Substitutions in an antibody Fv against a DUF2789 protein

Our starting design is an antibody Fv set against a largely helical surface of a DUF2789 domain-containing protein from Pseudomonadota. None of these binders has been made or assayed, so every structure and binding effect is a prediction.

Target: MQNHLRTLPELFAQLGLDETPEEFVRRHAPLAPDVALEEAPFWSDAQKAFLATELARDADWAILIDRLDARLRDAPDLPMH

Starting design: VH: QVQLVQSGAEVKKPGSSVKVSCKASGGTRRSYVISWVRQAPGQGLEWMGWIIPRFGIKNYAQKFQGRVIITADESSNTAYMELNSLKSEDTAVYYCAKLERRKSRDEERSSGRALGIWGQGTMVTVSS VL: DIVLTQTPLSLPVSLGDQASISCRSSQSLLDSYGNSQLHWYLQKPGQSPKLLIYKVSDRESGVPDRFSGSGSGTDFTLKISRVEAEDLGVYFCSQVTSDIQFTFGAGTKLELK

This is the structural model for those sequences.
């Protein structure tokens, strides 16, 4: 299995975010069940397009986007999931 | 449970154009990819192009570059495929299909990406 | 451009037979996670194609376990352990690239002898 080189902080840098993933999740969780991650109101249009495109491409970013999605839907402070 | 419903069959003359619609309904609100695939009678499947309707991001198969125009109207959840300069060889059933992601139980593996939902097909007949 | 070559193009069977269909890719389909976006579709007469198996070996919901997929890299196989009448039709393998480029094999027609 190949080593995965990308991280959530790197995804955040790509999105132009300067807060930590933990800070971001604390500010925005929980994401409502009927709202897709890439359609959430806290993204810019450019961020939504990036997220949607990378999910469709199943590129290096897609797995991290899925992890962020999962964290945004969980209750705060759940360590495992 | 997204459903894709396509416009009805068309008979066209050579040199004309056809525009096939594909309306998506049902399911959760989400950005998605609509792909167009055609099948000539008795033949295999041939990919033509795709669009992300939400953002108008699109790509065409090289064979159809210059003849195909794929568009979408987000307000009506409808994608369109227009094929210009029709020839008899363009007689086919035209399908729209939605790219589906099948998440892995192993979070460190890639998701499956396959055409999981297909429209009913639109027969386009090009004849003199 | 990735080319998928299916063999055989026609596969006559009797009901209850095992069937085996090959798909060979001109390039490796392994991604950085060790998976391949190699899929199998069945098109029954007069119907749209339907997804059967995705990522080489994963069955779509509702697909009976007599269907199995295997393979790696460039060589892939679909097997049907005991063919039933509802299995007749044309089988296509397909792949998708990371930039969302699709190709299909030419199809294998599973038909009664």
């Amino acid at each position: 299995m190949q080593n995965h080189l990308r991280t959530l902080p790197e995804l955040f840098a790509q999105l132009g975010l300067d807060e930590t993933p933990e800070e971001f999740v604390r500010r925005h969780a929980p994401l409502a069940p009927d709202v897709a991650l890439e359609e959430a109101p806290f993204w810019s249009d450019a961020q939504k397009a990036f997220l949607a495109t990378e999910l469709a491409r199943d590129a290096d970013w897609a797995i991290l986007i899925d992890r962020l999605d999962a964290r945004l839907r969980d209750a705060p402070d759940l360590p495992m999931h | 449970q997204v459903q894709l419903v396509q416009s009805g069959a068309e008979v066209k003359k050579p040199g004309s154009s056809v525009k096939v619609s594909c309306k998506a309904s049902g399911g959760t609100r989400r950005s998605y990819v609509i792909s167009w695939v055609r099948q000539a009678p008795g033949q295999g499947l041939e990919w033509m192009g795709w669009i992300i309707p939400r953002f108008g991001i699109k790509n065409y198969a090289q064979k159809f570059q210059g003849r195909v125009i794929i568009t979408a109207d987000e307000s009506s959840n409808t994608a369109y495929m227009e094929l210009n300069s029709l020839k008899s060889e363009d007689t086919a059933v035209y399908y729209c299909a939605k790219l589906e992601r099948r998440k892995s139980r192993d979070e460190e593996r890639s998701s499956g990406r396959a055409l999981g939902i297909w429209g009913q097909g639109t027969m386009v007949t090009v004849s003199s | 451009d990735i080319v998928l070559t299916q063999t055989p193009l026609s596969l006559p069977v009797s009901l209850g037979d095992q069937a085996s269909i090959s798909c060979r890719s001109s390039q490796s389909l392994l991604d950085s996670y060790g998976n391949s976006q190699l899929h199998w579709y069945l098109q029954k007469p007069g119907q749209s194609p339907k997804l059967l198996i995705y990522k080489v070996s994963d069955r779509e919901s509702g697909v009976p376990d007599r269907f199995s997929g295997s393979g790696s890299g460039t060589d892939f196989t679909l097997k049907i352990s005991r063919v039933e009448a509802e299995d007749l039709g044309v089988y296509f393998c397909s792949q998708v690239t990371s930039d969302i480029q699709f190709t299909f094999g030419a199809g294998t027609k599973l038909e009664l002898k």

Numbering is sequential along each chain. H: and L: mark the heavy and light chains, and unprefixed residues belong to the target. The parent is the best design so far.

From CDR-H1 and CDR-H2, H:R30 and H:R54 form salt bridges with E38 and E39, while H:F55 lies against K48, A49 and A52. In CDR-H3, H:R101 pairs with D66, H:E108 with R67 and H:R113 with D58. The light chain rests L:Y33 on I63 and L:I100 on A56 and R57.

Q: True or false: H:S31A, H:L99Y and L:S98D together strengthen predicted binding.

A: False; it is essentially unchanged, and the parent stays. In CDR-H1, alanine gives up serine's contacts with E38 and reaches E39 through a backbone hydrogen bond. In CDR-H3, H:Y99 adds a hydrogen bond to the A56 backbone, while L:D98 in CDR-L3 still only grazes R57. Gains and losses may cancel.

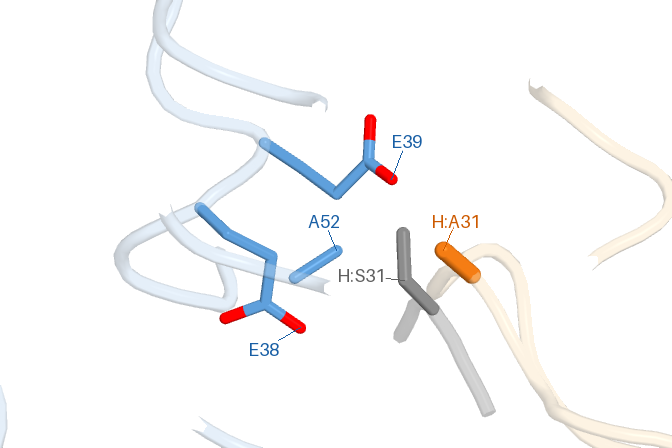
H:S31A beside E38, E39 and A52, with the old side chain gray, the new one orange and target residues blue. Throughout, dashed lines are the polar contacts of just the one model drawn; the text counts only contacts that most of the models share.

Q: Is the mutant with H:R30G, H:S31N and H:F55K predicted to bind better or worse than the parent?

A: Far worse, so we discard it. It has no reliable pose. Glycine cannot keep the E38 salt bridge, and lysine puts a positive charge near K48, but neither effect can be separated from the change to H:S31.

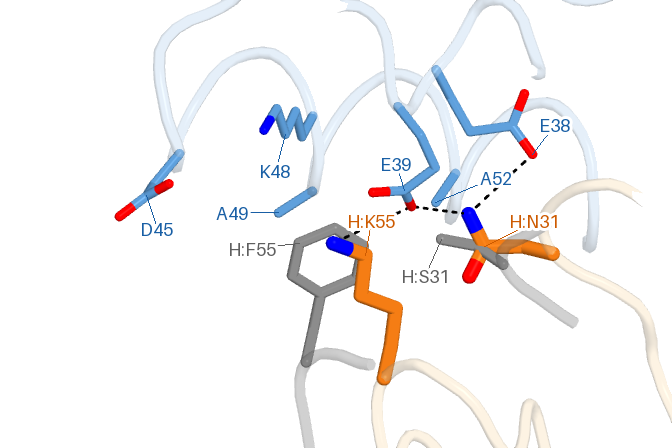
H:S31N and H:F55K with E38, E39, K48, A49 and A52.

Q: What is the expected affinity change for H:D106S?

A: None to speak of, and the parent stays. Neither residue at this CDR-H3 position touches the target consistently, which probably explains why the charge is dispensable.

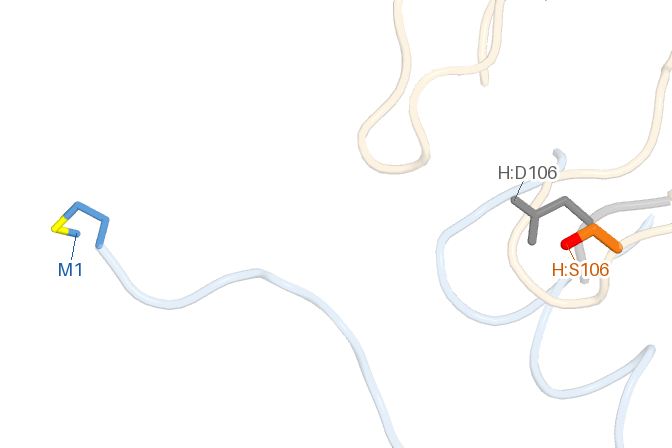
H:D106S with the target's M1.

Q: Is H:R30L positive, negative or null for predicted affinity?

A: Negative, most likely, and it is dropped. Arginine lies against A36 and pairs with E38, whereas the leucine mutant cannot be placed with confidence. A purely hydrocarbon side chain may suit this acidic patch poorly.

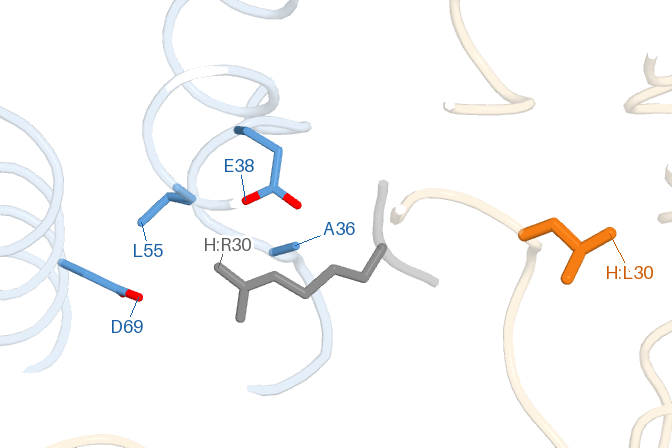
H:R30L laid onto the parent's pose, near A36 and E38.

Q: Do H:R54G and H:R113D together damage predicted binding?

A: They do, severely, and we keep neither. The salt bridges to E39 and D58 both lose their arginines, and aspartate could repel D58. With no dependable pose, we cannot divide the blame.

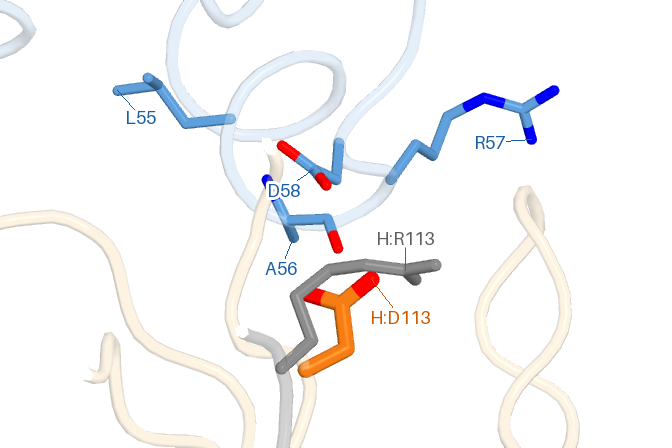
H:R113D laid onto the parent's pose, with L55, A56, R57 and D58.

Q: True or false: H:R109K strengthens predicted binding.

A: True; it improves, and this mutant becomes the parent. Both side chains at this CDR-H3 position are positive and merely brush I63, so the contacts do not explain the gain.

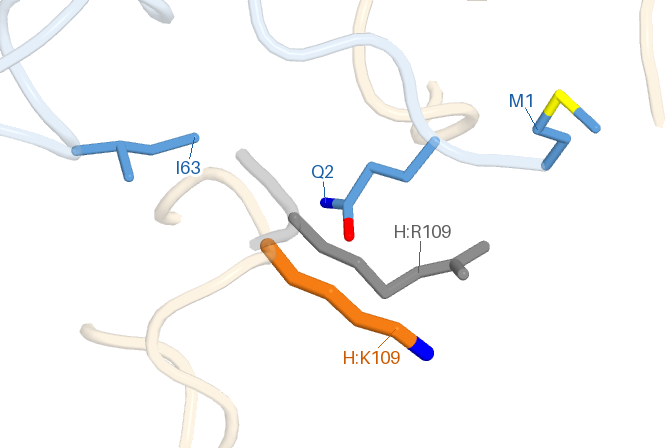
H:R109K with M1, Q2 and I63.

Q: With H:E107L and L:S98L, should we expect better or worse binding?

A: Better, in the prediction, and both carry forward. In CDR-H3, H:L107 trades glutamate's salt bridge with R67 for close contact with D66 and R67, plus a backbone hydrogen bond to R67. L:L98 only skims R57 through A59. Elsewhere, H:R30 loses its E38 salt bridge and H:R101 its hydrogen bond to L55. Even charged residues offer carbon surface for leucine to cover, which may help, though neither substitution is tried alone.

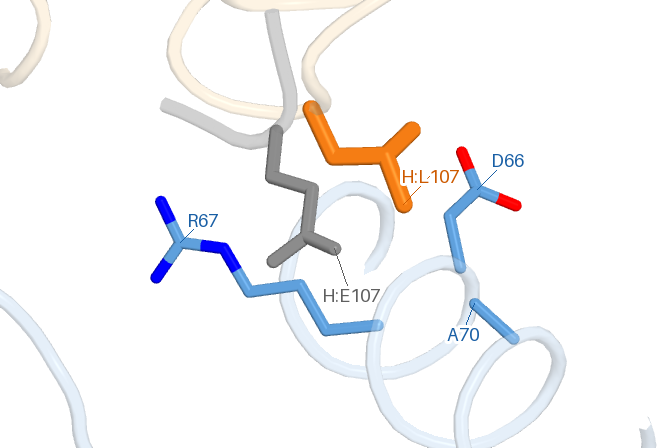
H:E107L with D66, R67 and A70.

Q: What affinity change is expected from H:E108A with L:D31E?

A: A decrease, so the parent stays. Alanine loses the R67 salt bridge, neighboring H:L107 comes away from D66 and R67, and H:R113 loses its hydrogen bond to A56. Position L:31 in CDR-L1 is marginal before and after. H:E108 may therefore help hold its loop against the target.

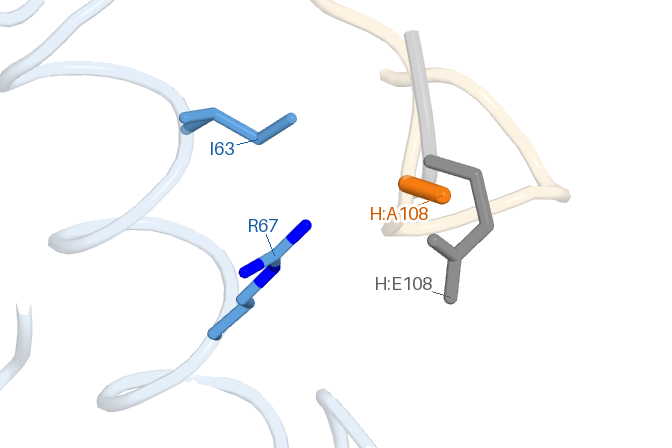
H:E108A with I63 and R67.

Q: How do H:S31I, H:R101E and H:L107P together rate for predicted affinity?

A: Strongly negative, most likely, and all are dropped. The pose shifts. H:I31 gains contact with E38 and K48, but H:E101 replaces the D66 salt bridge with a negative charge near D66 and D69. Proline largely gives up leucine's hold on D66 and R67. Repulsion is a plausible contributor.

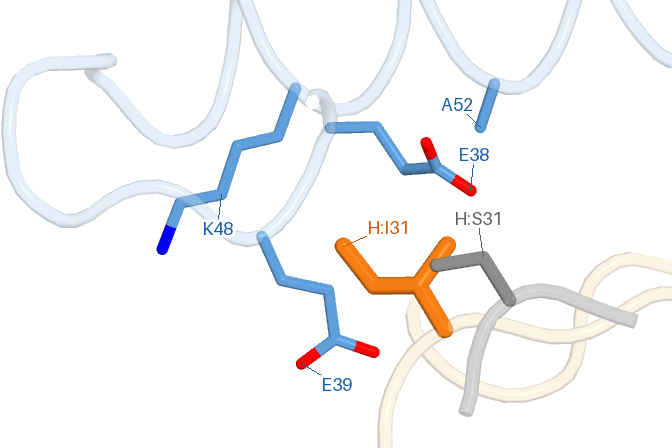
H:S31I with E38, E39, K48 and A52.

Q: Does H:F55I harm predicted binding?

A: It does, and phenylalanine stays. Isoleucine touches T53 instead of K48, A49 and A52. H:R30 regains its E38 salt bridge, but H:S31 loses its hydrogen bond to E39. A broad ring probably covers the small alanines and the lysine's stalk better than a short, branched side chain.

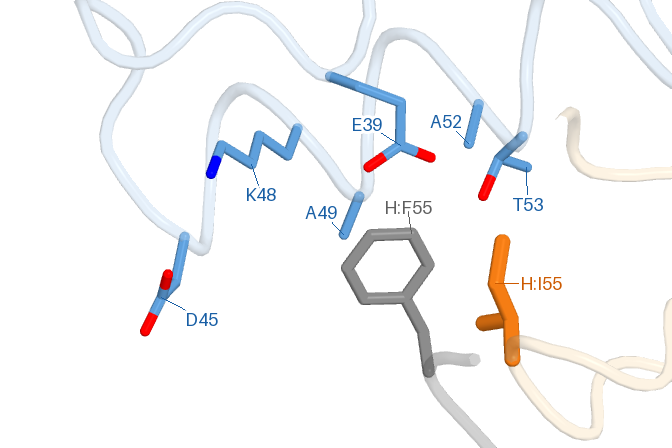
H:F55I with K48, A49, A52 and T53.

Q: True or false: H:F55L with H:L99I strengthens predicted binding.

A: False; it gets much weaker, and we keep the parent. H:L55 reaches A49, A52 and T53 but misses K48. H:I99 loses steady contact with A56, and H:I52 leaves T53. Both swaps preserve hydrophobicity, so shape seems to matter along this helix.

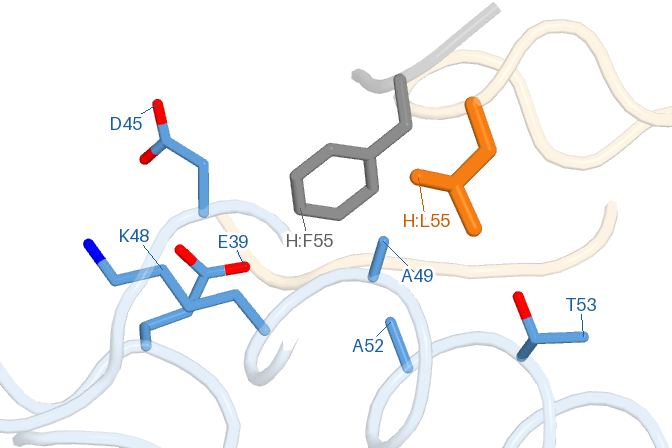
H:F55L with K48, A49, A52 and T53.

Q: Is the mutant with H:R29I, H:R30H and H:F55H predicted to bind better or worse?

A: Much worse, and it is set aside. In this parent, H:R29 supplies the E38 salt bridge and H:R30 lies against E39. The mutant removes both arginines and puts a smaller, more polar ring at H:55. Its pose is too uncertain to show which matters most.

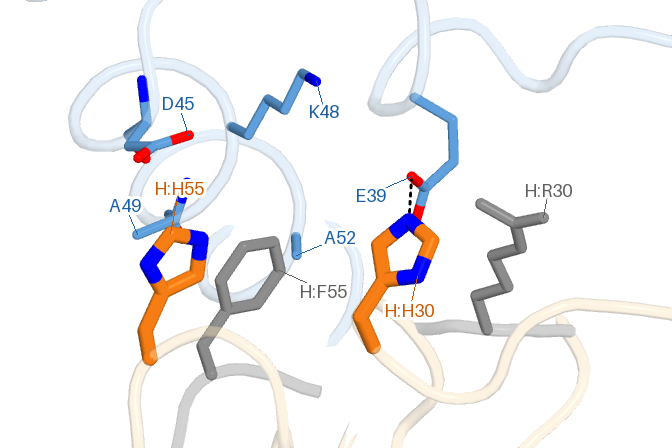
H:F55H and H:R30H with E39, K48, A49 and A52.

Q: What happens to expected affinity with H:R29S?

A: Very little, so the parent stays. Serine replaces the E38 salt bridge with hydrogen bonds to E38 and E39. A small polar side chain apparently serves about as well as a positive one here.

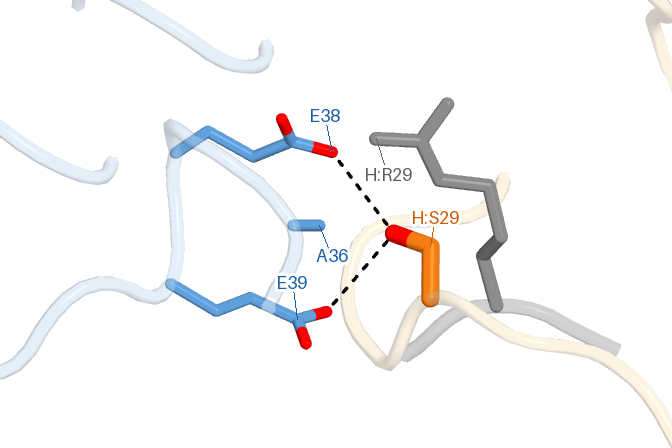
H:R29S with A36, E38 and E39.

Q: Are H:F55Y, H:S110W and L:Y33N together positive, negative or null for predicted affinity?

A: Strongly negative, most likely, and none is kept. H:55 gains a hydroxyl, tryptophan adds bulk where serine just reaches A59 and I63, and asparagine removes the ring lying on L5, D60 and I63. No trustworthy pose emerges, so the cause remains open.

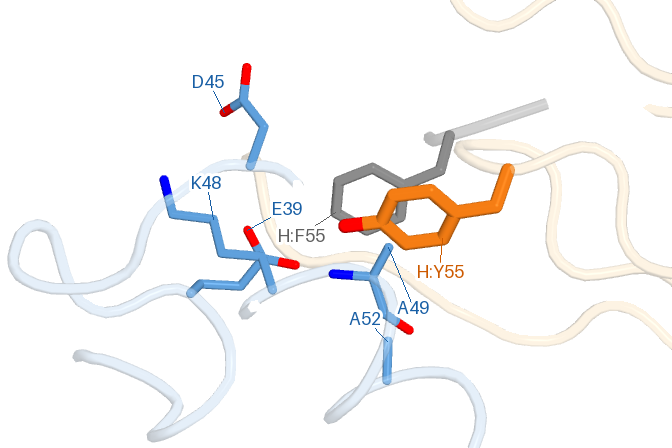
H:F55Y with K48, A49 and A52.

Q: Do H:R29Y and H:R113Q together damage predicted binding?

A: They do, and the parent stays. Tyrosine loses the E38 salt bridge and only grazes E39. Glutamine hydrogen-bonds to the backbone of L55 instead of A56 and R57. Arginine may better satisfy the backbone oxygens at this helix end, but either substitution could be responsible.

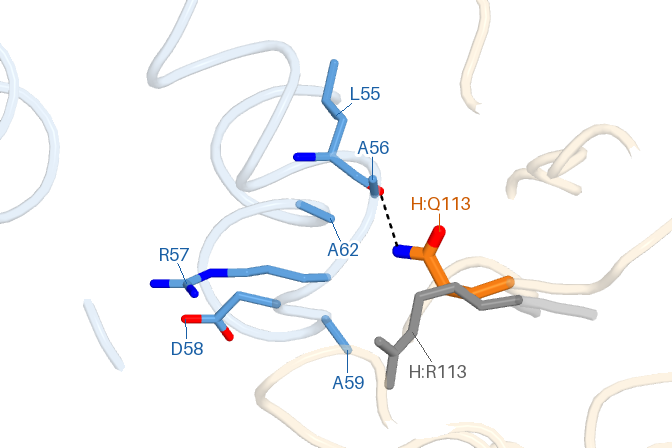
H:R113Q with L55, A56, R57 and D58.

Q: True or false: H:I52S, H:R101K and L:I100V together strengthen predicted binding.

A: False; it weakens greatly, and all are dropped. Each side chain shrinks at an existing contact: H:52 at T53, H:101 at L55 and D66, and L:100 at A56 and R57. The charge is preserved, so lost fit is a reasonable guess, though no reliable pose confirms it.

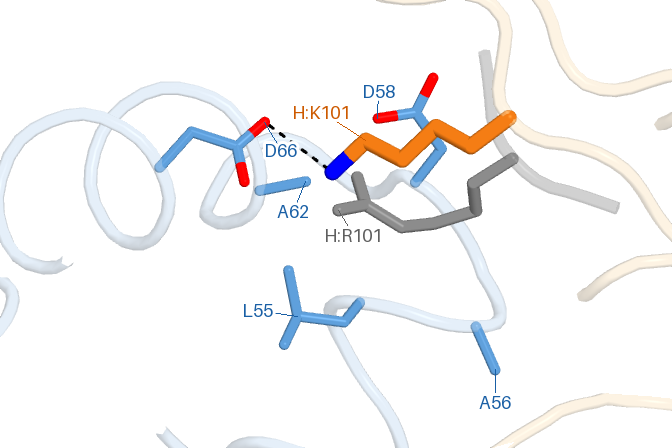
H:R101K with L55, A56, D58, A62 and D66.

Q: Should H:R29L bind better or worse than the parent?

A: Far worse, by prediction, and arginine stays. The mutant has no convincing pose. Leucine can neither pair with E38 nor hydrogen-bond to it as serine does, which suggests that this position needs a polar group able to reach the glutamate.

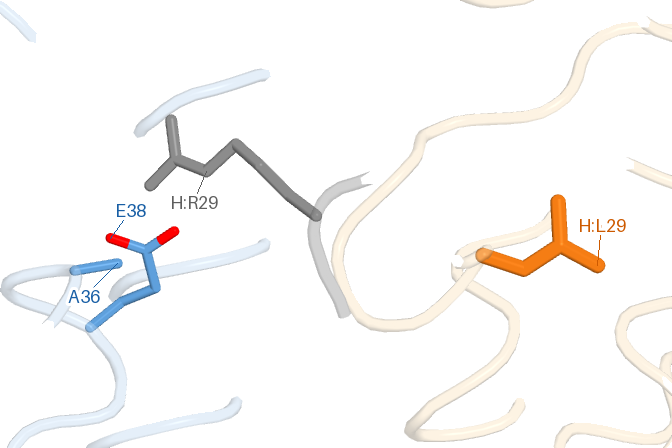
H:R29L laid onto the parent's pose, near A36 and E38.

Q: What is the expected affinity change for H:R30Y, H:S111A and L:T97D together?

A: An increase, and all carry forward. H:Y30 touches E39 more lightly than arginine, H:A111 gives up a hydrogen bond to D66, and L:D97 in CDR-L3 still only brushes R57. Elsewhere, H:R101 regains its hydrogen bond to the L55 backbone and H:R113 settles against A56. The benefit may be indirect, and we cannot credit any one substitution.

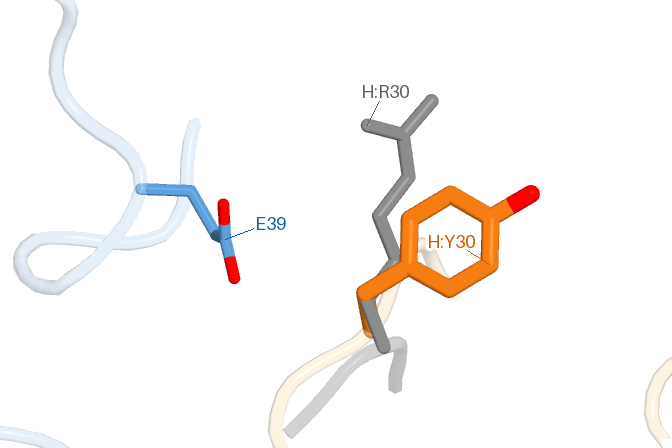
H:R30Y with E39.

This mutant is the best design overall, carrying H:R30Y, H:E107L, H:R109K, H:S111A, L:T97D and L:S98L. It is predicted to bind far better than the start, with moderate confidence in the modelled interface.

Final design: VH: QVQLVQSGAEVKKPGSSVKVSCKASGGTRYSYVISWVRQAPGQGLEWMGWIIPRFGIKNYAQKFQGRVIITADESSNTAYMELNSLKSEDTAVYYCAKLERRKSRDLEKSAGRALGIWGQGTMVTVSS VL: DIVLTQTPLSLPVSLGDQASISCRSSQSLLDSYGNSQLHWYLQKPGQSPKLLIYKVSDRESGVPDRFSGSGSGTDFTLKISRVEAEDLGVYFCSQVDLDIQFTFGAGTKLELK

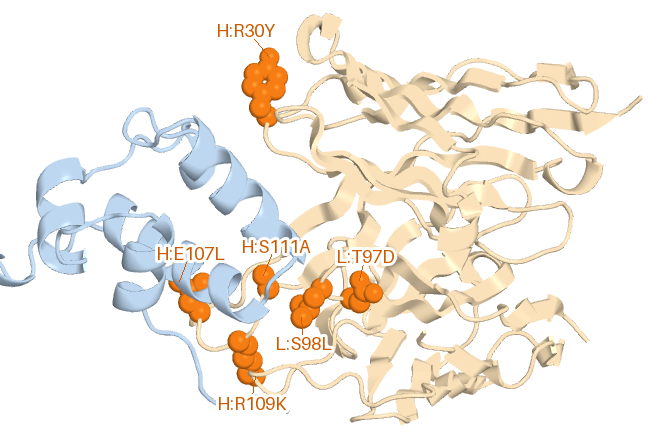
The final complex, with the target pale blue, the binder pale orange and side chains that differ from the start as orange spheres.

For this target, the predictions favor polar partners for E38 and E39: arginine or serine at H:29, alongside H:S31 and H:R54. They favor phenylalanine at H:55 over K48, A49 and A52, the clearest hydrophobic preference. Around D66, R67 and D69, they favor matched charges from H:R101, H:E108 and H:K103, with leucine at H:107. The best design also keeps H:R113, L:D99 and L:I100 around A56 and R57, H:I52 on T53, and L:Y33 over L5, D60 and I63, although these roles are not tested singly.

The predictions argue against leucine at H:29 or H:30 and isoleucine at H:55. More tentatively, since the evidence comes from combined substitutions, they argue against acidic side chains facing D58 or D66 and against trimming residues that already fit closely.